Shaping a nanobody against a winged helix-turn-helix regulator

An arginine sits in a loop just past the end of a helix, offering a binder a positive charge, a long stem to lean on and a backbone for hydrogen bonding. It belongs to our target, a winged helix-turn-helix transcriptional regulator from the DPANN group. Every structure and outcome here is a computed prediction, not an experimental result.

The target sequence: MIPKESAIENQALFERIRLISNPKRFKIIELTQENQLSITELSSKLKLAYNKCADYVKMLEQLRLIQKNKMGKEVRIRSKVKLSKNKIELG

The starting nanobody: QVQLVESGGGLVQAGGSLRLSCAASGSDTGPPLMGWYRQAPGKQREVVATSDVMGTTNYADSVKGRFTISRDNDKNTVDLQMNNLKPEDTADYYCRASFITRSGSVISYWGQGTQVTVSS

The predicted pose of the binder on its target:
């Protein structure tokens, strides 16, 4: 049985929420609210191996939770999720 | 243009194994959701297995314990390892990939299918 469009959309929303529930992936969102950071900078701040940080960034991009901006030869990460005191706005 | 390329189907005796593979290309991101579906002659298409970007899987009851879905998020591929195949597994197998658009909507694409025939 092929799922209805609304069920697929709800699954995608759930996956976005589930992905950012991880502390390190959530920290990527926090760190990139006001600043665009490279994967190298993020991996350092999160104390992660570069490849693991890159994997997290790829997953977040696939779910449209971050965007990559090319700045010269460097790619920098900016959150599409807005965090406020009691609210999370998904992008 | 998004394209899904399937491979690995064929003829196998009951109890045998096959591995199906599907690769997605042609989008700015890889698909967060990928899966395998099947359709036997005269039947409706049904879900076989799904995998999300974190590797969380779901299986149809009829294939649990026999089929294993796996994905490679770097290659945007999803494979289906099918063990202990039964004649009732005979079907056309289709890859499906779902993407989230920039506006947040979900769009799904289908492969053209690969035939699996399990002889008794």
């Amino acid at each position: 049985m092929i799922p209805k469009e609304s069920a697929i959309e709800n699954q995608a929303l759930f996956e976005r929420i589930r992905l950012i529930s991880n502390p390190k992936r959530f920290k990527i969102i926090e760190l990139t609210q006001e600043n665009q950071l490279s994967i190298t900078e993020l991996s350092s701040k999160l104390k992660l191996a570069y490849n693991k940080c890159a994997d997290y960034v790829k997953m977040l991009e696939q779910l449209r939770l971050i965007q990559k901006n090319k700045m010269g030869k460097e790619v920098r990460i900016r959150s599409k999720v807005k965090l406020s005191k009691n609210k999370i706005e998904l992008g | 243009q998004v394209q899904l390329v399937e491979s690995g189907g064929g003829l196998v005796q009951a109890g045998g194994s096959l591995r199906l593979s599907c690769a997605a290309s042609g989008s700015d991101t890889g698909p967060p959701l990928m899966g395998w579906y099947r359709q036997a002659p005269g039947k409706q298409r049904e879900v076989v297995a799904t995998s999300d970007v974190m590797g969380t899987t779901n299986y149809a009851d009829s294939v649990k314990g026999r089929f294993t879905i796996s994905r490679d998020n770097d290659k945007n591929t999803v494979d289906l390892q099918m063990n202990n195949l039964k004649p009732e597994d005979t079907a056309d197998y289709y890859c499906r990939a779902s993407f989230i658009t920039r506006s947040g909507s979900v769009i799904s694409y289908w492969g053209q299918g690969t035939q699996v025939t399990v002889s008794s």

Numbering runs sequentially along each chain, without an antibody scheme. Our arginine is the target's Arg64, met by Asp28 from the binder's CDR1 loop and Ile100 from CDR3. CDR2 reaches the target's Arg18, and the framework meets its N-terminus. Each mutant is made from the best design so far and compared with it.

In the model, do p.Asp28Ser, p.Thr29Ser and p.Ile100Val together tighten or loosen the complex? They loosen it greatly, leaving no reliable pose. Originally, Asp28 forms a salt bridge with target Arg64, Thr29 touches Glu61, and Ile100 lies against Leu63 and Arg64. Shrinking all three side chains may give up too much contact, but we cannot blame any one.

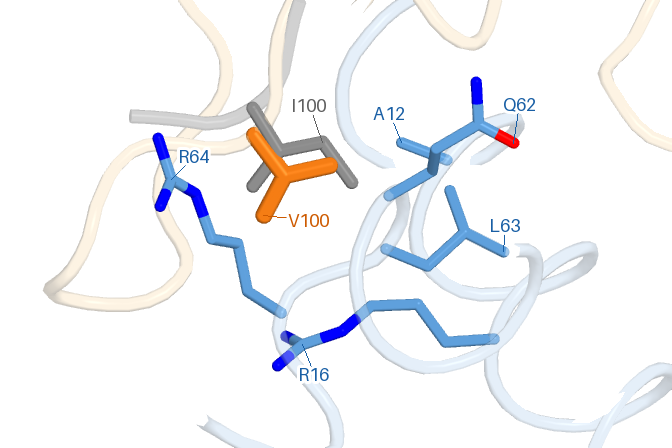
Here p.Ile100Val appears with the old side chain in gray, the new in orange, and target residues including Leu63 and Arg64 in blue. Each close-up shows one of several predicted models, with close polar atoms joined by dashes; the description keeps to bonds found in a majority of the models.

How does p.Thr29Val alter the interaction? The predicted interaction is enhanced, and we carry this mutation forward. Threonine rests against target Glu61, while valine also reaches Gln62 and Arg64, although binder Val53 loses touch with target Leu63. Replacing a hydroxyl with a methyl probably suits the carbon stems of those polar residues.

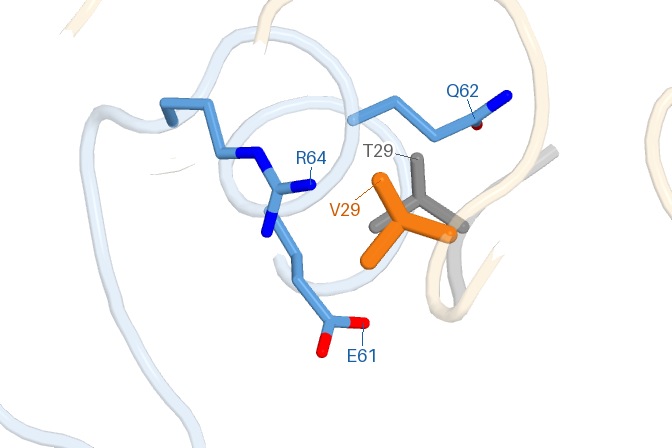
The mutation p.Thr29Val is shown beside target Glu61, Gln62 and Arg64.

Is there any binding benefit from p.Pro31Ala, p.Ile100Tyr and p.Thr101Pro? None; the set is a predicted liability. Tyr100 keeps isoleucine's contacts, adds target Ala12 and Arg16, and hydrogen-bonds to the Ala12 backbone. Binder positions 31 and 101 remain marginal, while framework Asn73 loses its hydrogen bond to target Gln62. Local gains need not improve the whole.

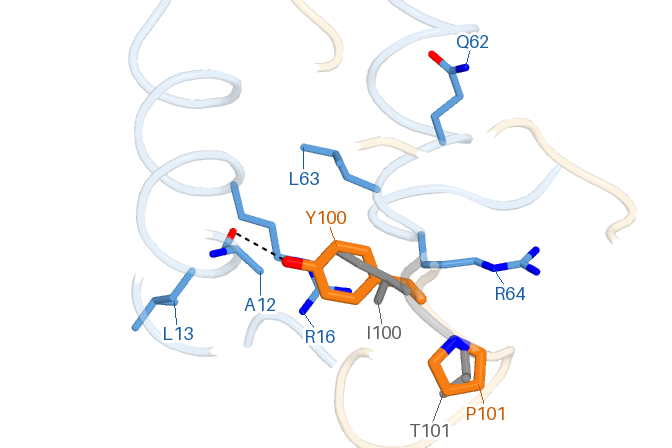
We see p.Ile100Tyr and p.Thr101Pro with target Ala12, Arg16, Leu63 and Arg64.

Does p.Ser98Tyr tighten or loosen the modelled complex? It loosens it. In CDR3, serine only grazes target Ile8, and tyrosine presses against it, but binder Arg102 loses a backbone hydrogen bond to target Lys80. The bulky ring may nudge the rest of the loop out of place.

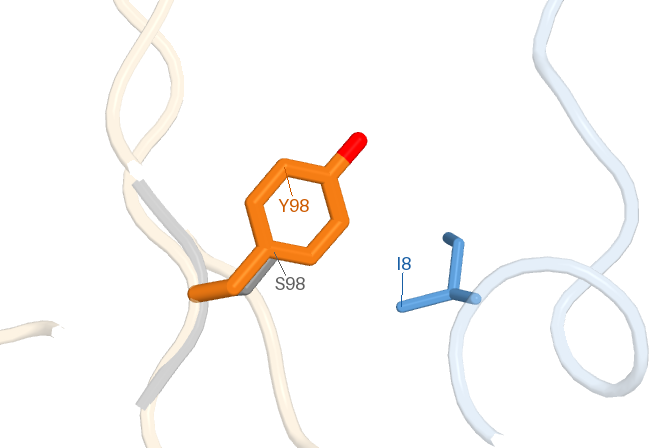
The mutation p.Ser98Tyr is drawn next to target Ile8.

What do p.Gly30Asn and p.Val106Met do to the interaction? It is sharply diminished in the prediction, and the binder cannot be placed with confidence. Beforehand, Gly30 makes a backbone hydrogen bond to target Gln62, and Val106 touches Glu9. Both replacements are larger, but we have no new contacts to tell us which matters.

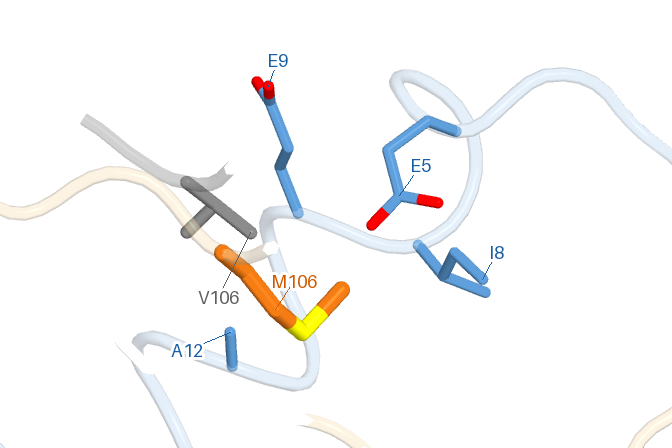
Here p.Val106Met appears with target Glu5, Ile8, Glu9 and Ala12.

Does binding gain anything from p.Asp28Glu, p.Ile100Thr and p.Gly104Leu? No, this mutant is predicted to be far worse, with no dependable pose. It lengthens the acid paired with target Arg64, brings a hydroxyl to the contact with Leu63, and adds bulk where glycine skims Arg16. Any of these could contribute.

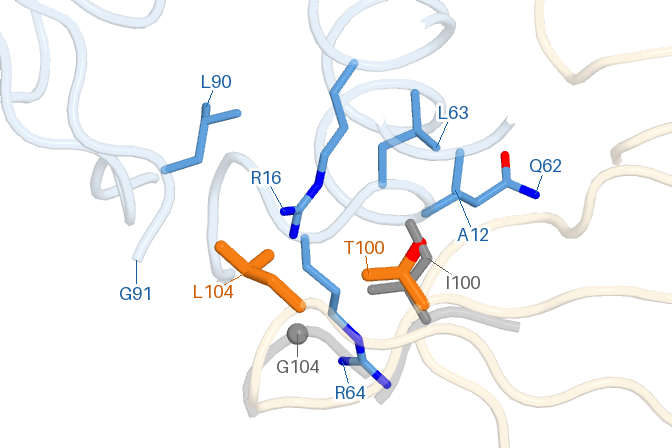
Laid onto the earlier design's pose, p.Ile100Thr and p.Gly104Leu appear with target Arg16, Leu63 and Arg64.

Is the computed complex tighter or looser with p.Leu33Ile, p.Ile100Leu and p.Ser108Val? It is much looser, and its arrangement becomes uncertain. Before the change, Leu33 meets target Gln11, Ile100 meets Leu63 and Arg64, and Ser108 brushes Glu5 and Ile8. The substitutions look mild, and these contacts do not explain the loss.

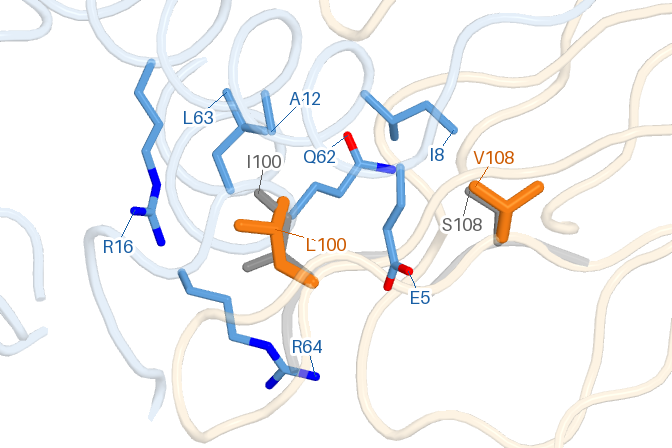
We see p.Ile100Leu and p.Ser108Val with target Glu5, Ile8, Leu63 and Arg64.

How do p.Asp28Leu and p.Pro31Glu affect the interaction? They greatly diminish it in the model, which settles on no convincing pose. Leucine cannot keep the salt bridge to target Arg64, and glutamate replaces a proline that lightly touches Gln62 and may stiffen CDR1. We cannot separate the two effects.

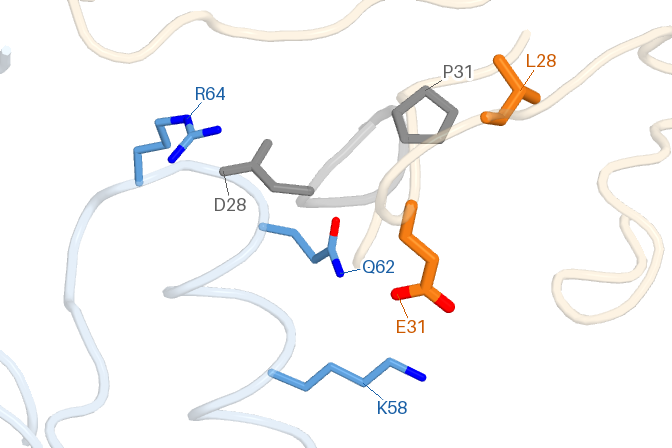
The mutations p.Pro31Glu and p.Asp28Leu are shown with target Lys58, Gln62 and Arg64.

Any binding benefit from p.Leu33Met? The prediction shows no real benefit or harm, so leucine stays. Methionine keeps the contact with target Gln11 and extends to Ala12. Perhaps the cost of ordering a more flexible side chain offsets that gain.

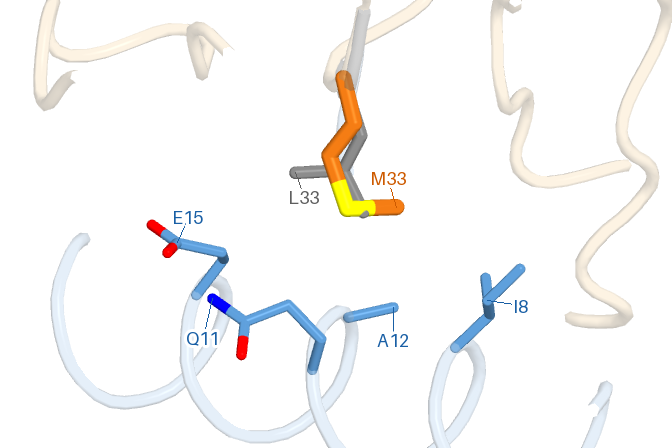
Here p.Leu33Met appears among target Ile8, Gln11, Ala12 and Glu15.

Do p.Val29Asn and p.Arg96Lys tighten or loosen the complex? They are predicted to loosen it severely, and no trustworthy pose remains. Val29 has been lying against target Glu61, Gln62 and Arg64, and Arg96 against Ile8. A polar amide plausibly undoes what valine gains, though the lysine may also be responsible.

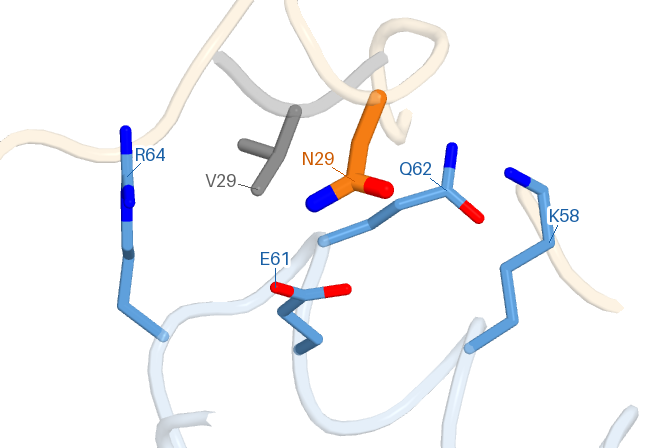
Laid onto the earlier design's pose, p.Val29Asn is shown with target Glu61, Gln62 and Arg64.

How does the interaction respond to p.Pro32Phe and p.Ser105Arg? It is greatly enhanced in the model, and this mutant becomes the best design so far. Proline touches target Leu63, whereas phenylalanine spans Leu63 and Ala12. Target Gln62 gains contact with binder Val53, but loses Val29 and its hydrogen bonds to Gly30 and Asn73. Neither residue at binder position 105 makes a lasting contact, so the ring covering nonpolar surface is the likelier cause, though neither mutation is tested alone.

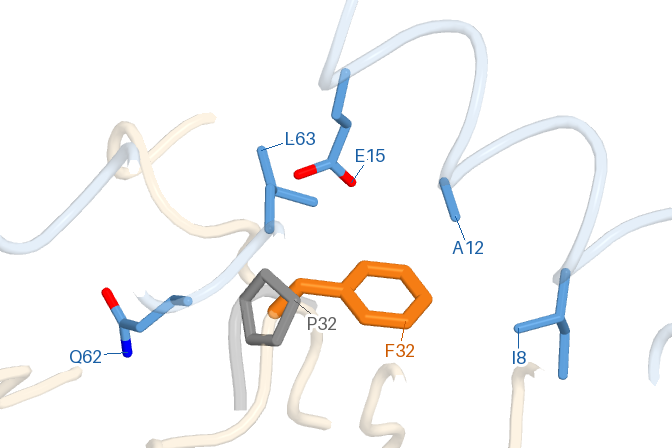
The mutation p.Pro32Phe is drawn with target Ile8, Ala12, Gln62 and Leu63.

Does p.Arg102Tyr bring any binding benefit? Predicted binding is about the same, so arginine stays. Where arginine only skirts target Arg64 and Lys80, tyrosine hydrogen-bonds to Gln67 and rests on Lys80, with a backbone hydrogen bond there too. Binder Val29, Val53 and Asn73 regain contacts, but Asp28 loses its salt bridge. The changes seem to cancel.

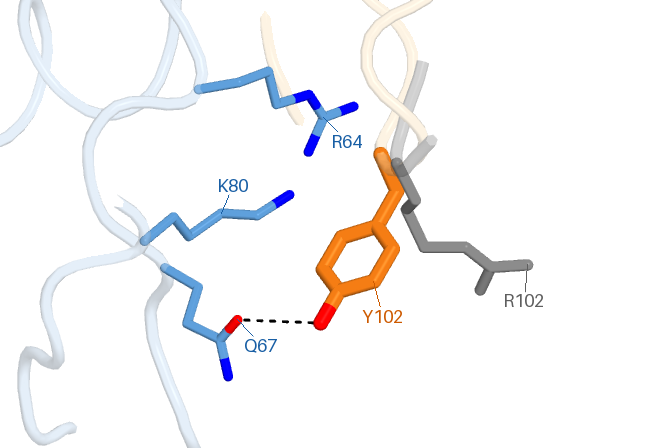
We see p.Arg102Tyr beside target Arg64, Gln67 and Lys80.

In the model, do p.Asp28Asn, p.Ser98Asp and p.Ile100Leu tighten or loosen the complex? They tighten it, and all three are carried forward. Asn28 gives up the salt bridge to target Arg64, Asp98 sits more fully against Ile8 than serine does, and Leu100 adds Ala12 to isoleucine's contacts. Binder Val29, Phe32 and Val53 also pick up target Gln62, Ile8 and Leu63, respectively. Better packing may outweigh the lost charge pair. Notice that Leu100 also occurs in an earlier, far worse mutant: a group's outcome is no verdict on each member.

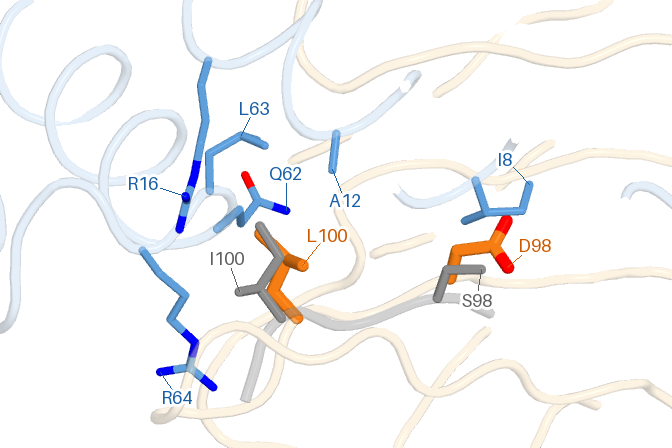
Here p.Ile100Leu and p.Ser98Asp appear with target Ile8, Ala12, Leu63 and Arg64.

How does p.Val29Tyr alter the interaction? The computed interaction is diminished. Tyrosine leans on target Arg64 and hydrogen-bonds to it, but abandons valine's contacts with Glu61 and Gln62. A compact nonpolar side chain seems to fit this helix end better.

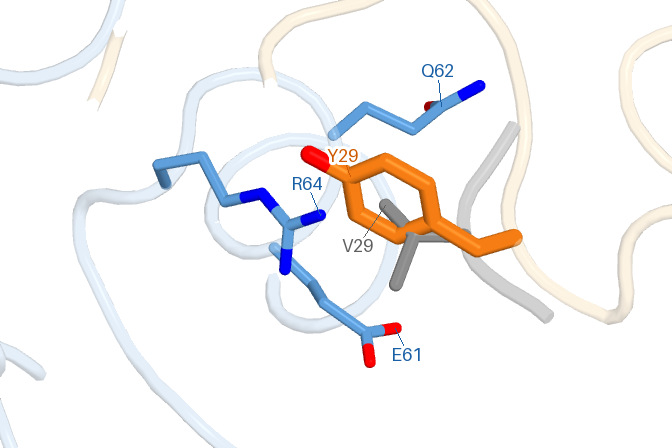
The mutation p.Val29Tyr is shown with target Glu61, Gln62 and Arg64.

Is there a binding benefit from p.Phe32Tyr? None; it is a predicted liability. The ring keeps target Ala12 and Leu63 but trades Ile8 for Glu15. Binder Tyr37, Val53 and Asp98 also lose their contacts with target Pro3, Leu63 and Ile8, respectively. Accommodating a hydroxyl in this nonpolar patch probably shifts the surrounding interface.

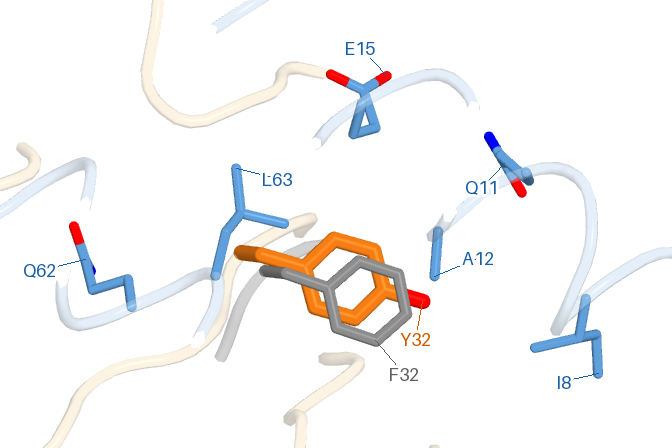
We see p.Phe32Tyr among target Ile8, Ala12, Glu15 and Leu63.

Do p.Gly30Arg and p.Asp52Gly tighten or loosen the modelled complex? They loosen it. Arg30 makes fuller contact with target Gln62 but brings positive charge near Lys58. Gly52 removes an acid from beside target Glu15, yet sacrifices the salt bridge to Arg18. Binder Phe32 and Met54 gain contacts while Val29 loses its own. Either mutation could account for the decline.

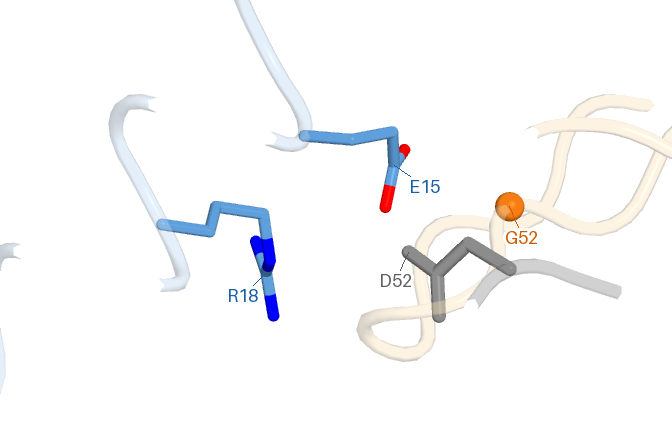
The mutation p.Asp52Gly is drawn with target Glu15 and Arg18.

The best design overall carries p.Asp28Asn, p.Thr29Val, p.Pro32Phe, p.Ser98Asp, p.Ile100Leu and p.Ser105Arg. It is predicted to bind far better than the start, with a confidently modelled interface.

Its sequence: QVQLVESGGGLVQAGGSLRLSCAASGSNVGPFLMGWYRQAPGKQREVVATSDVMGTTNYADSVKGRFTISRDNDKNTVDLQMNNLKPEDTADYYCRADFLTRSGRVISYWGQGTQVTVSS

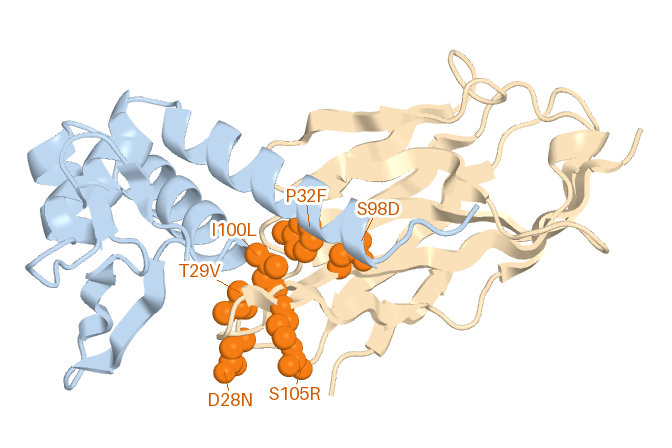
The whole final complex shows the target in pale blue, the binder in pale orange, and side chains that differ from the start as orange spheres.

What, then, does this target want? The predictions favor nonpolar cover for its Ile8, Ala12 and Leu63, with phenylalanine at binder position 32 and an aliphatic residue such as leucine at 100. They favor compact valine at 29, against target Glu61, Gln62 and Arg64. That arginine can be held by packing and by backbone hydrogen bonds from binder residues 100 and 101, without a salt bridge.

Around this core, the best model keeps binder Asp52 and Thr56 as polar partners for target Arg18, nonpolar Val53 and Met54 against target Leu19, and framework Tyr37, Arg45 and Trp110 at the target's N-terminus, although none is tested alone. The predictions argue against tyrosine at binder positions 29, 32 and 98 and, less certainly, against adding positive charge near target Lys58 or removing the acid that pairs with Arg18. They favor new contacts that come without too great a cost to the rest of the interface.